# Side-chain recognition between a minibinder and an Hpt domain-containing protein

The target was an Hpt domain-containing protein from Rhodobacterales.

Target sequence: MFDTTPDVTAFGVVPSTPLGELRSFSGACQDALLDSAGLLGGSAGLRIAHIVLDGLAQPAKPSRRTMRALDELLELLRLDHVHDPSSIEAELFAAIDPSSTCVEEICLLADQLSDLLDTYREADAVDECSGRRAAA

Starting minibinder sequence: NSSARLKGLPKEARSVARRFDWRFLYKFQRDPSVTTEAILEVAREYFEENGLSESDFEEYERAYREEYQ

Backbone model:
């Protein structure tokens, strides 16, 4: 058992491509992502998280809309908008007890999502160059 | 944004830096009386308390000044 875990290296899902790892993360952390997005962004944050989860569940490569939602979710998890006093993000952030265990949990989600998204984008950029290849 | 600013740190130090940003930095930045030097002094203490090296703090400081100067 496990869980865990650097994915299912011993068995389970197919060994990952970067997109497969991003999908695996979103599935394994689905509830945590929804809870965090709701806490940090209210109904708008929940909508962003649902766009991400729905978009990554599709068999096709993530759309531009899904990729923008991923950026927005990451911005939310990183507290990128809490300096704007007119924003709902600033209001919601001010209400969160900084000693809460959710602080560490959200920081870990942000770090993991950021690394996975960077890795996916790097691999996708290489594939686009290969996809435009003269040899194929 | 905080992801780009912290990418120069090792992953372990990055986790500590994000907790500092959440617990202290973003609240300090809403207070116009708090100076950059005061913030960075608190950050240095926080990094030390969490077992990070001086070089980790120096990278945090460099990136902080690049972002917020």

All structures and changes in binding described here were predicted by computation, and none was measured.

## The binder's amino terminus and second helix

Round 1 introduced Asn1Pro at the binder's amino terminus, where the asparagine only grazed the target's Asp80. The mutation was predicted to be neutral and was not kept. Proline rested against Asp80, and the binder's Arg19 gained a salt bridge to the target's Glu104, with no evident net benefit.

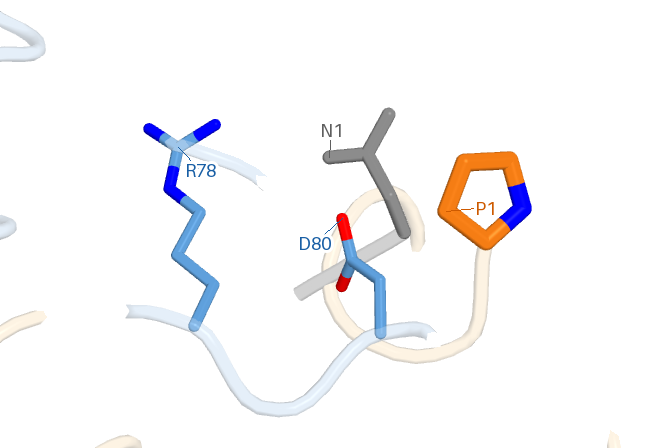
Asn1Pro near the target's Arg78 and Asp80, with the old side chain in gray, the new one in orange and target residues in blue. These views use one predicted model apiece and draw its polar contacts as dashes; the description keeps to bonds found in a majority of the models.

In round 2, Arg18Leu replaced a residue of the binder's second helix that lay against the target's Cys107 and Asp111, formed a salt bridge with Asp111 and sat near the like charge of Arg78. This was predicted to be damaging, and the variant could not be placed reliably on the target. Losing the salt bridge probably cost more than relieving the repulsion could repay.

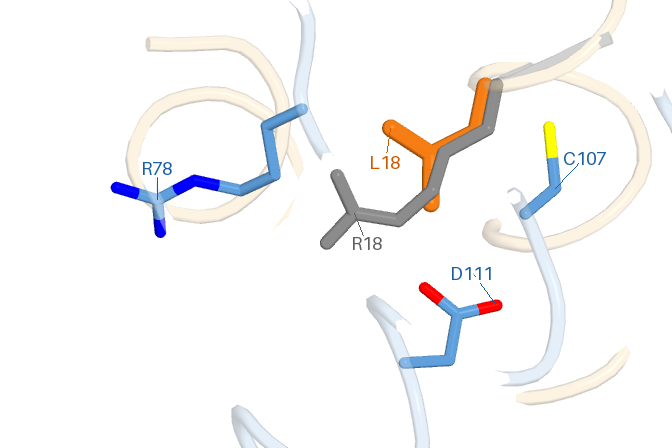
Arg18Leu, laid onto the earlier design's pose, with the target's Arg78, Cys107 and Asp111.

Round 3 tested Arg23Val, further along the same helix, where the arginine brushed Pro98 in a target loop. Valine was predicted to be deleterious, leaving the binding mode uncertain. So faint an original contact did not explain the loss, although valine's branching near the backbone generally suits helices poorly.

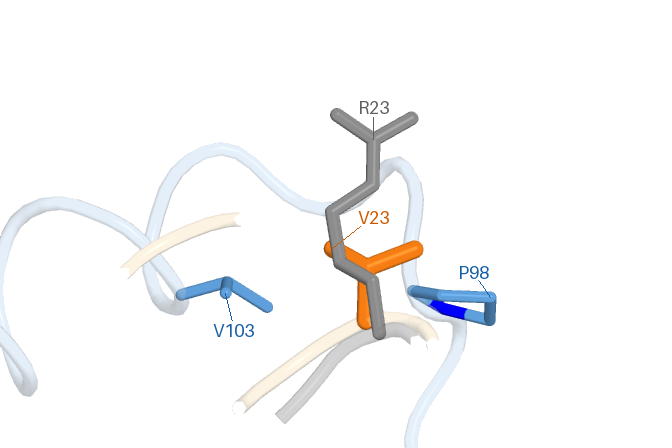
Arg23Val beside the target's Pro98 and Val103.

Arg30Gly, in round 4, removed a binder side chain that just reached the target's Ala90 and Ala94. The change was predicted to be tolerated, but the starting design remained the current lead. Glycine made no lasting contact, suggesting that the arginine had contributed little in that design.

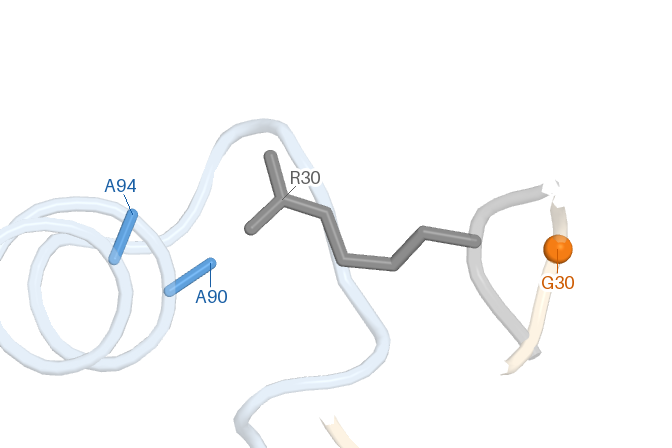
Arg30Gly near the target's Ala90 and Ala94.

## The target's Asp111 helix and neighboring loops

Round 5 made Ser15Leu in the binder's second helix, where the serine had only marginal contact with the target's Asp111. The mutation was predicted to be strongly advantageous, and the variant became the current lead. Leucine settled against the target's Leu108 and Asp111. The binder's Lys11 and Arg14 both gained salt bridges to Asp111, and its Arg18 no longer sat close to the target's Arg78. A new hydrophobic contact had apparently seated the helix so that its charges were better paired.

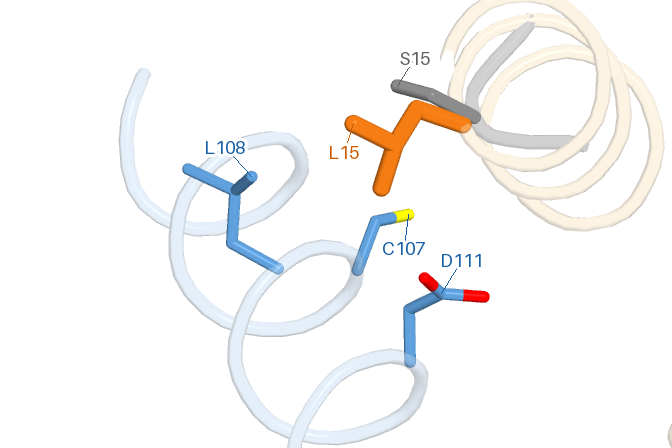
Ser15Leu with the target's Cys107, Leu108 and Asp111.

In the current lead, the binder's Arg23 lay against the target's Pro98 and hydrogen-bonded to its backbone. Round 6 substituted it through Arg23Gln, which was predicted to be severely damaging. No dependable pose emerged. Glutamine can also donate hydrogen bonds, but it is shorter and uncharged, and may have failed to hold the loop.

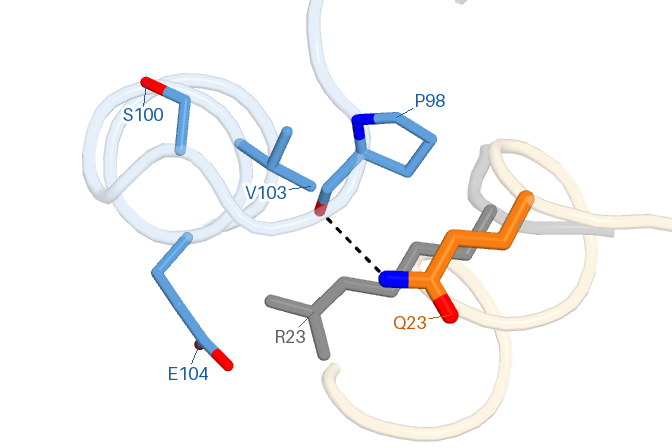
Arg23Gln among the target's Pro98, Ser100, Val103 and Glu104.

Round 7 applied Asn1Pro to the current lead, in which the binder's Asn1 leaned on the target's Arg78. The effect was predicted to be neutral, and asparagine stayed. Proline touched the target's His83 instead, as might be expected of a mobile chain end that could change partners at little cost.

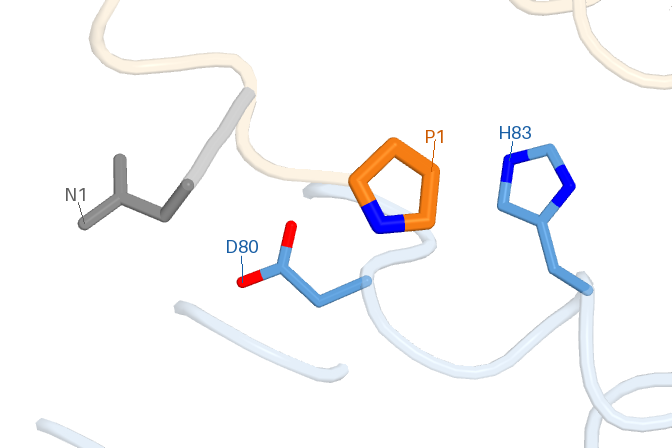
Asn1Pro near the target's Asp80 and His83, with the old binder laid onto the new pose.

Leu15Tyr, in round 8, enlarged the binder side chain that met the target's Leu108 and Asp111. Tyrosine was predicted to be highly deleterious, and the complex lost a well-defined arrangement. The rigid ring may have been too bulky for the space that leucine occupied.

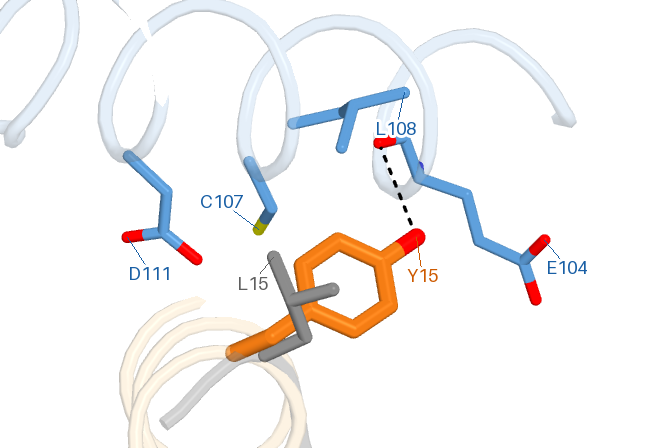
Leu15Tyr with the target's Glu104, Cys107, Leu108 and Asp111.

Round 9 examined Arg18Gly, deleting the binder side chain that lay along the target's Cys107 and paired with Asp111. The deletion was predicted to be very damaging, and the binder's position became uncertain. Glycine offered neither charge nor packing surface, and its flexibility could also have weakened the helix.

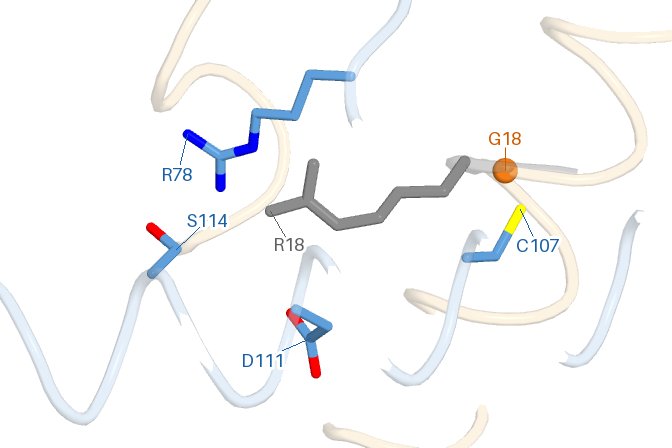
Arg18Gly with the target's Arg78, Cys107, Asp111 and Ser114.

## Aromatic, aliphatic and charged contacts along the second helix

The mutation in round 10 was Trp22Asn. The binder's tryptophan nestled among the target's Leu40, Leu79, Phe93, Ile96, Val103 and Ile106, a hydrophobic pocket built from both helices and loops. Asparagine was predicted to be severely deleterious and gave no trustworthy pose. A small polar amide would probably have left the pocket unfilled while finding few hydrogen-bonding partners there.

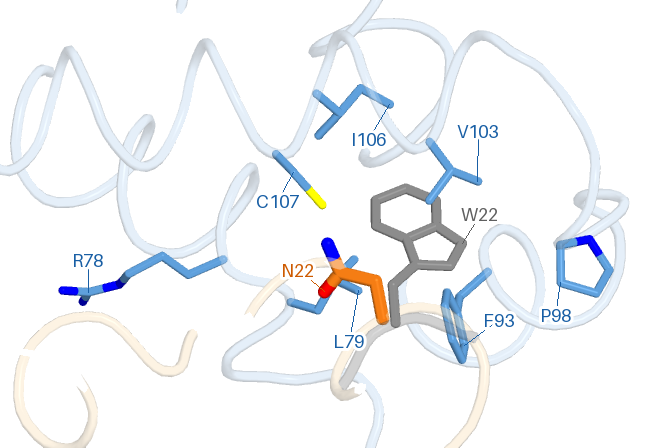
Trp22Asn, laid onto the earlier design's pose, with target residues including Leu79, Phe93, Val103 and Ile106.

Round 11 tried Arg18Tyr at the binder position that contacted the target's Cys107 and formed a salt bridge with Asp111. This was predicted to be highly damaging, with no clear placement of the binder. Taken with leucine and glycine, the result suggested that bulk and a hydroxyl group could not replace arginine's charged tip.

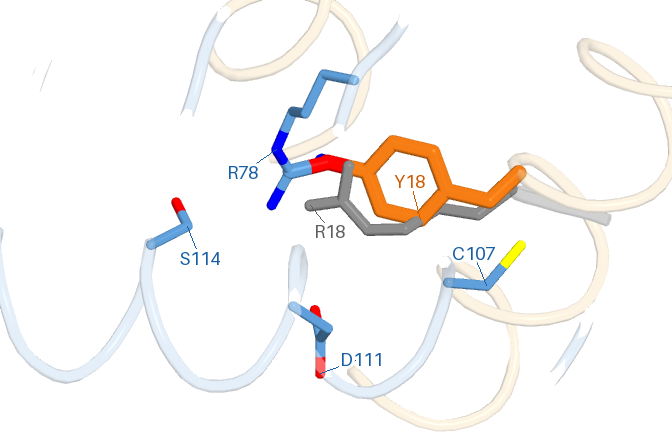
Arg18Tyr beside the target's Arg78, Cys107, Asp111 and Ser114.

In round 12, Leu15His put a polar ring where the binder's leucine touched the target's Leu108 and Asp111. The exchange was predicted to be deleterious. Histidine lay against Asp111 and hydrogen-bonded to it, but lost Leu108. The binder's Lys11 and Arg14 gave up their salt bridges to Asp111, as did its Lys7 to the target's Asp118. The binder's Arg18 again approached the target's Arg78, while its Lys27 gained a contact with the target's Pro98. The new hydrogen bond seemed a poor trade for the hydrophobic contact and the charge pairs that accompanied leucine.

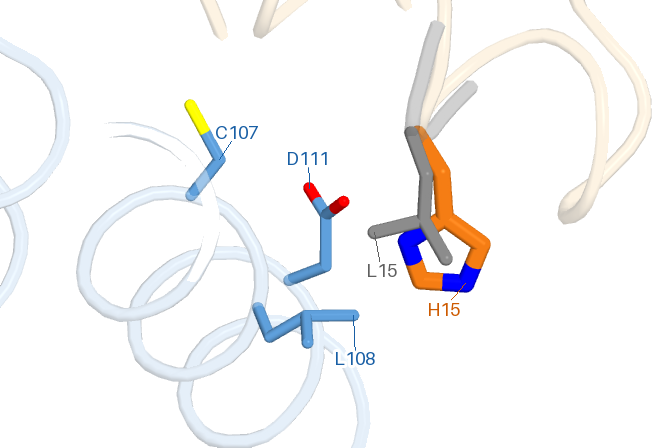
Leu15His with the target's Cys107, Leu108 and Asp111.

Arg18Lys, in round 13, retained the positive charge of the binder residue that met the target's Cys107 and Asp111. Lysine was predicted to be strongly deleterious, and the variant found no reliable binding mode. Charge alone therefore appeared insufficient. Arginine's longer reach and flat guanidinium group, which can engage both oxygens of a carboxylate, could explain why none of the replacements matched it.

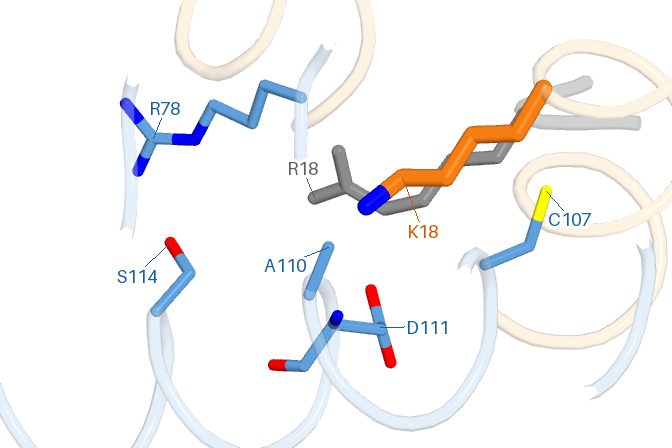
Arg18Lys among the target's Arg78, Cys107, Ala110, Asp111 and Ser114.

Round 14 brought Arg14Leu, one helical turn away, where the binder's arginine formed salt bridges with the target's Asp111 and Asp115. The mutation was predicted to be severely damaging and left the pose unresolved. Leucine could pair with neither aspartate, and probably placed a nonpolar group against an acidic surface that favored water or a countercharge.

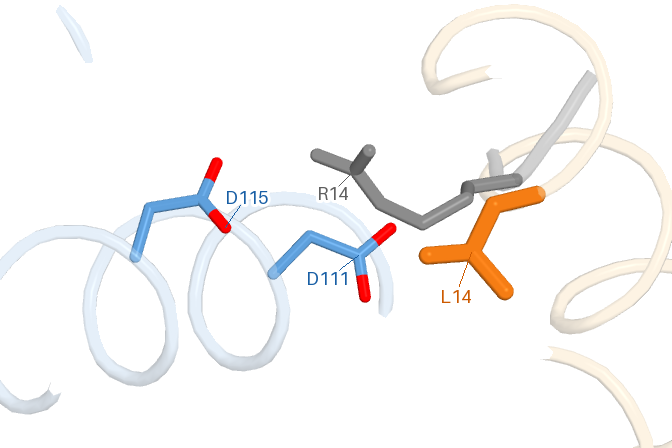
Arg14Leu facing the target's Asp111 and Asp115.

In round 15, Arg23Leu replaced the binder arginine that rested on the target's Pro98 and hydrogen-bonded to its backbone. Leucine was predicted to be highly deleterious. It only skimmed Pro98, and the hydrogen bond was gone. Since valine and glutamine had also fared poorly, the position seemed to need arginine's combination of length and a charged, hydrogen-donating end.

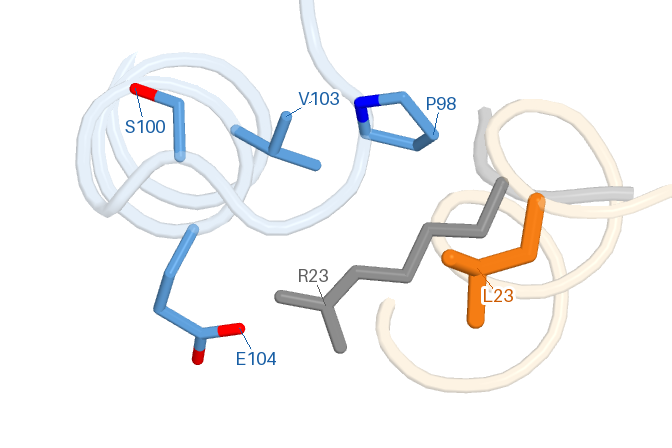
Arg23Leu with the target's Pro98, Ser100, Val103 and Glu104.

## The surface around the target's Phe93 and the binder's third helix

Round 16 tested Tyr26Leu in the binder's second helix, where the ring covered the target's Leu79, Val82 and Phe93. This was predicted to be damaging. Leucine kept Leu79 and Phe93 but no longer reached Val82, which suggested that this nonpolar surface was better matched by a longer, broader side chain.

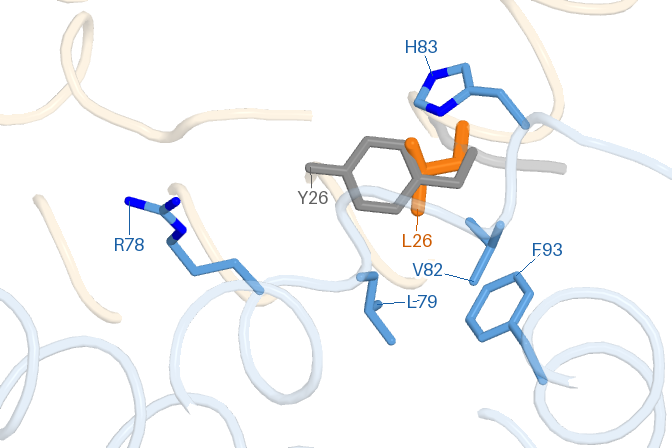
Tyr26Leu with the target's Arg78, Leu79, Val82, His83 and Phe93.

Thr36Asn, in round 17, altered a residue of the binder's third helix that had no persistent contact with the target. The change was predicted to be strongly beneficial and joined Ser15Leu in the current lead. Asparagine likewise stayed clear of the target. Elsewhere, the binder's Tyr26 gained a contact with the target's His83, and its Ser3 stopped packing against the target's Arg78. These small shifts did not account for so large a gain, and an indirect effect on the binder's fold remained only a possibility.

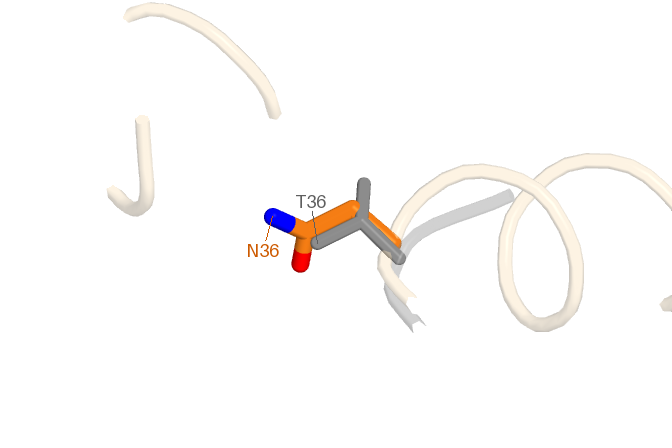
Thr36Asn, with no target residue close enough to be drawn.

Round 18 introduced Trp22Phe, shrinking the binder ring that sat among the target's Leu40, Leu79, Phe93, Ile96, Val103 and Ile106. Phenylalanine was predicted to be advantageous and was carried into the current lead. It gave up Leu40, kept the rest of the pocket and added the target's Cys107. The smaller, wholly nonpolar ring may have fitted more comfortably while still filling the site.

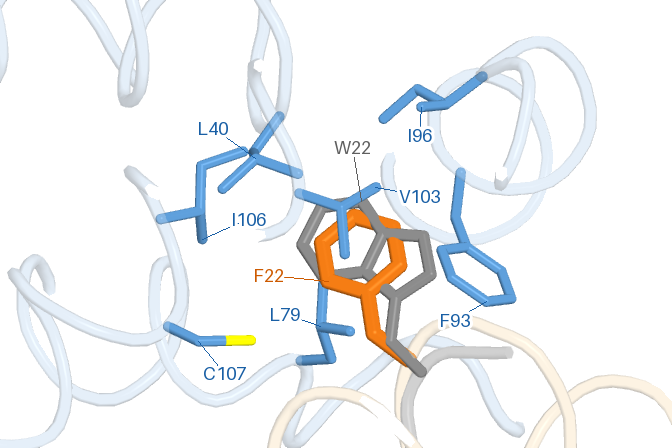
Trp22Phe among the target's Leu40, Leu79, Phe93, Ile96, Val103, Ile106 and Cys107.

In round 19, Phe22Asn replaced that ring, which touched the target's Leu79, Phe93, Ile96, Val103, Ile106 and Cys107. The mutation was predicted to be very damaging, and the binder could not be positioned with any certainty. Asparagine had now fared badly in place of either aromatic residue, consistent with a pocket that needed a sizable hydrophobic occupant.

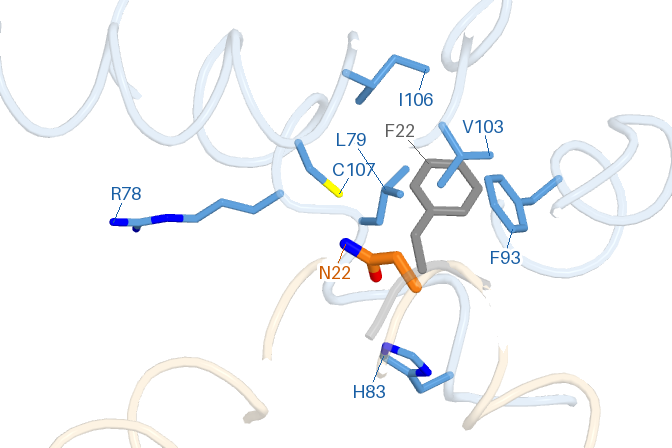
Phe22Asn with target residues including Leu79, Phe93, Val103, Ile106 and Cys107.

## The interface as a whole

The best design carried Ser15Leu/Trp22Phe/Thr36Asn. It was predicted to bind far better than the starting design, and its interface was modelled with confidence.

Final minibinder sequence: NSSARLKGLPKEARLVARRFDFRFLYKFQRDPSVTNEAILEVAREYFEENGLSESDFEEYERAYREEYQ

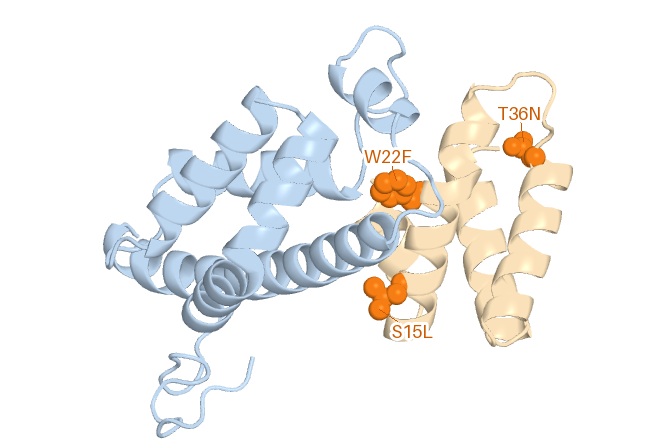
The whole final complex, with the target in pale blue, the binder in pale orange and the side chains of Ser15Leu/Trp22Phe/Thr36Asn as orange spheres.

The predictions favored a binder helix that joined the target's hydrophobic pocket to its acidic surface. The pocket, lined by Leu79, Phe93, Ile96, Val103 and Ile106, called for an aromatic ring at binder position 22, preferably phenylalanine. Beside it, tyrosine at binder position 26 covered the target's Leu79, Val82 and Phe93 more fully than leucine. Against the target's Leu108, binder position 15 did best with leucine, ahead of the smaller serine and the rings of histidine and tyrosine.

The polar contacts favored arginine at binder positions 14 and 18, facing the target's Asp111 and Asp115, and at position 23, reaching the backbone of the target's Pro98. The binder's Lys11 and Arg19 added salt bridges to the target's Asp111 and Glu104, respectively, though neither was tested by mutation. Binder positions 1 and 30 accepted the replacements tried, and asparagine was favored at position 36 for reasons the contacts left open. Above all, the predictions argued against putting a small polar residue in the pocket or replacing Arg14, Arg18 or Arg23 of the binder, since at position 18 even lysine fell far short.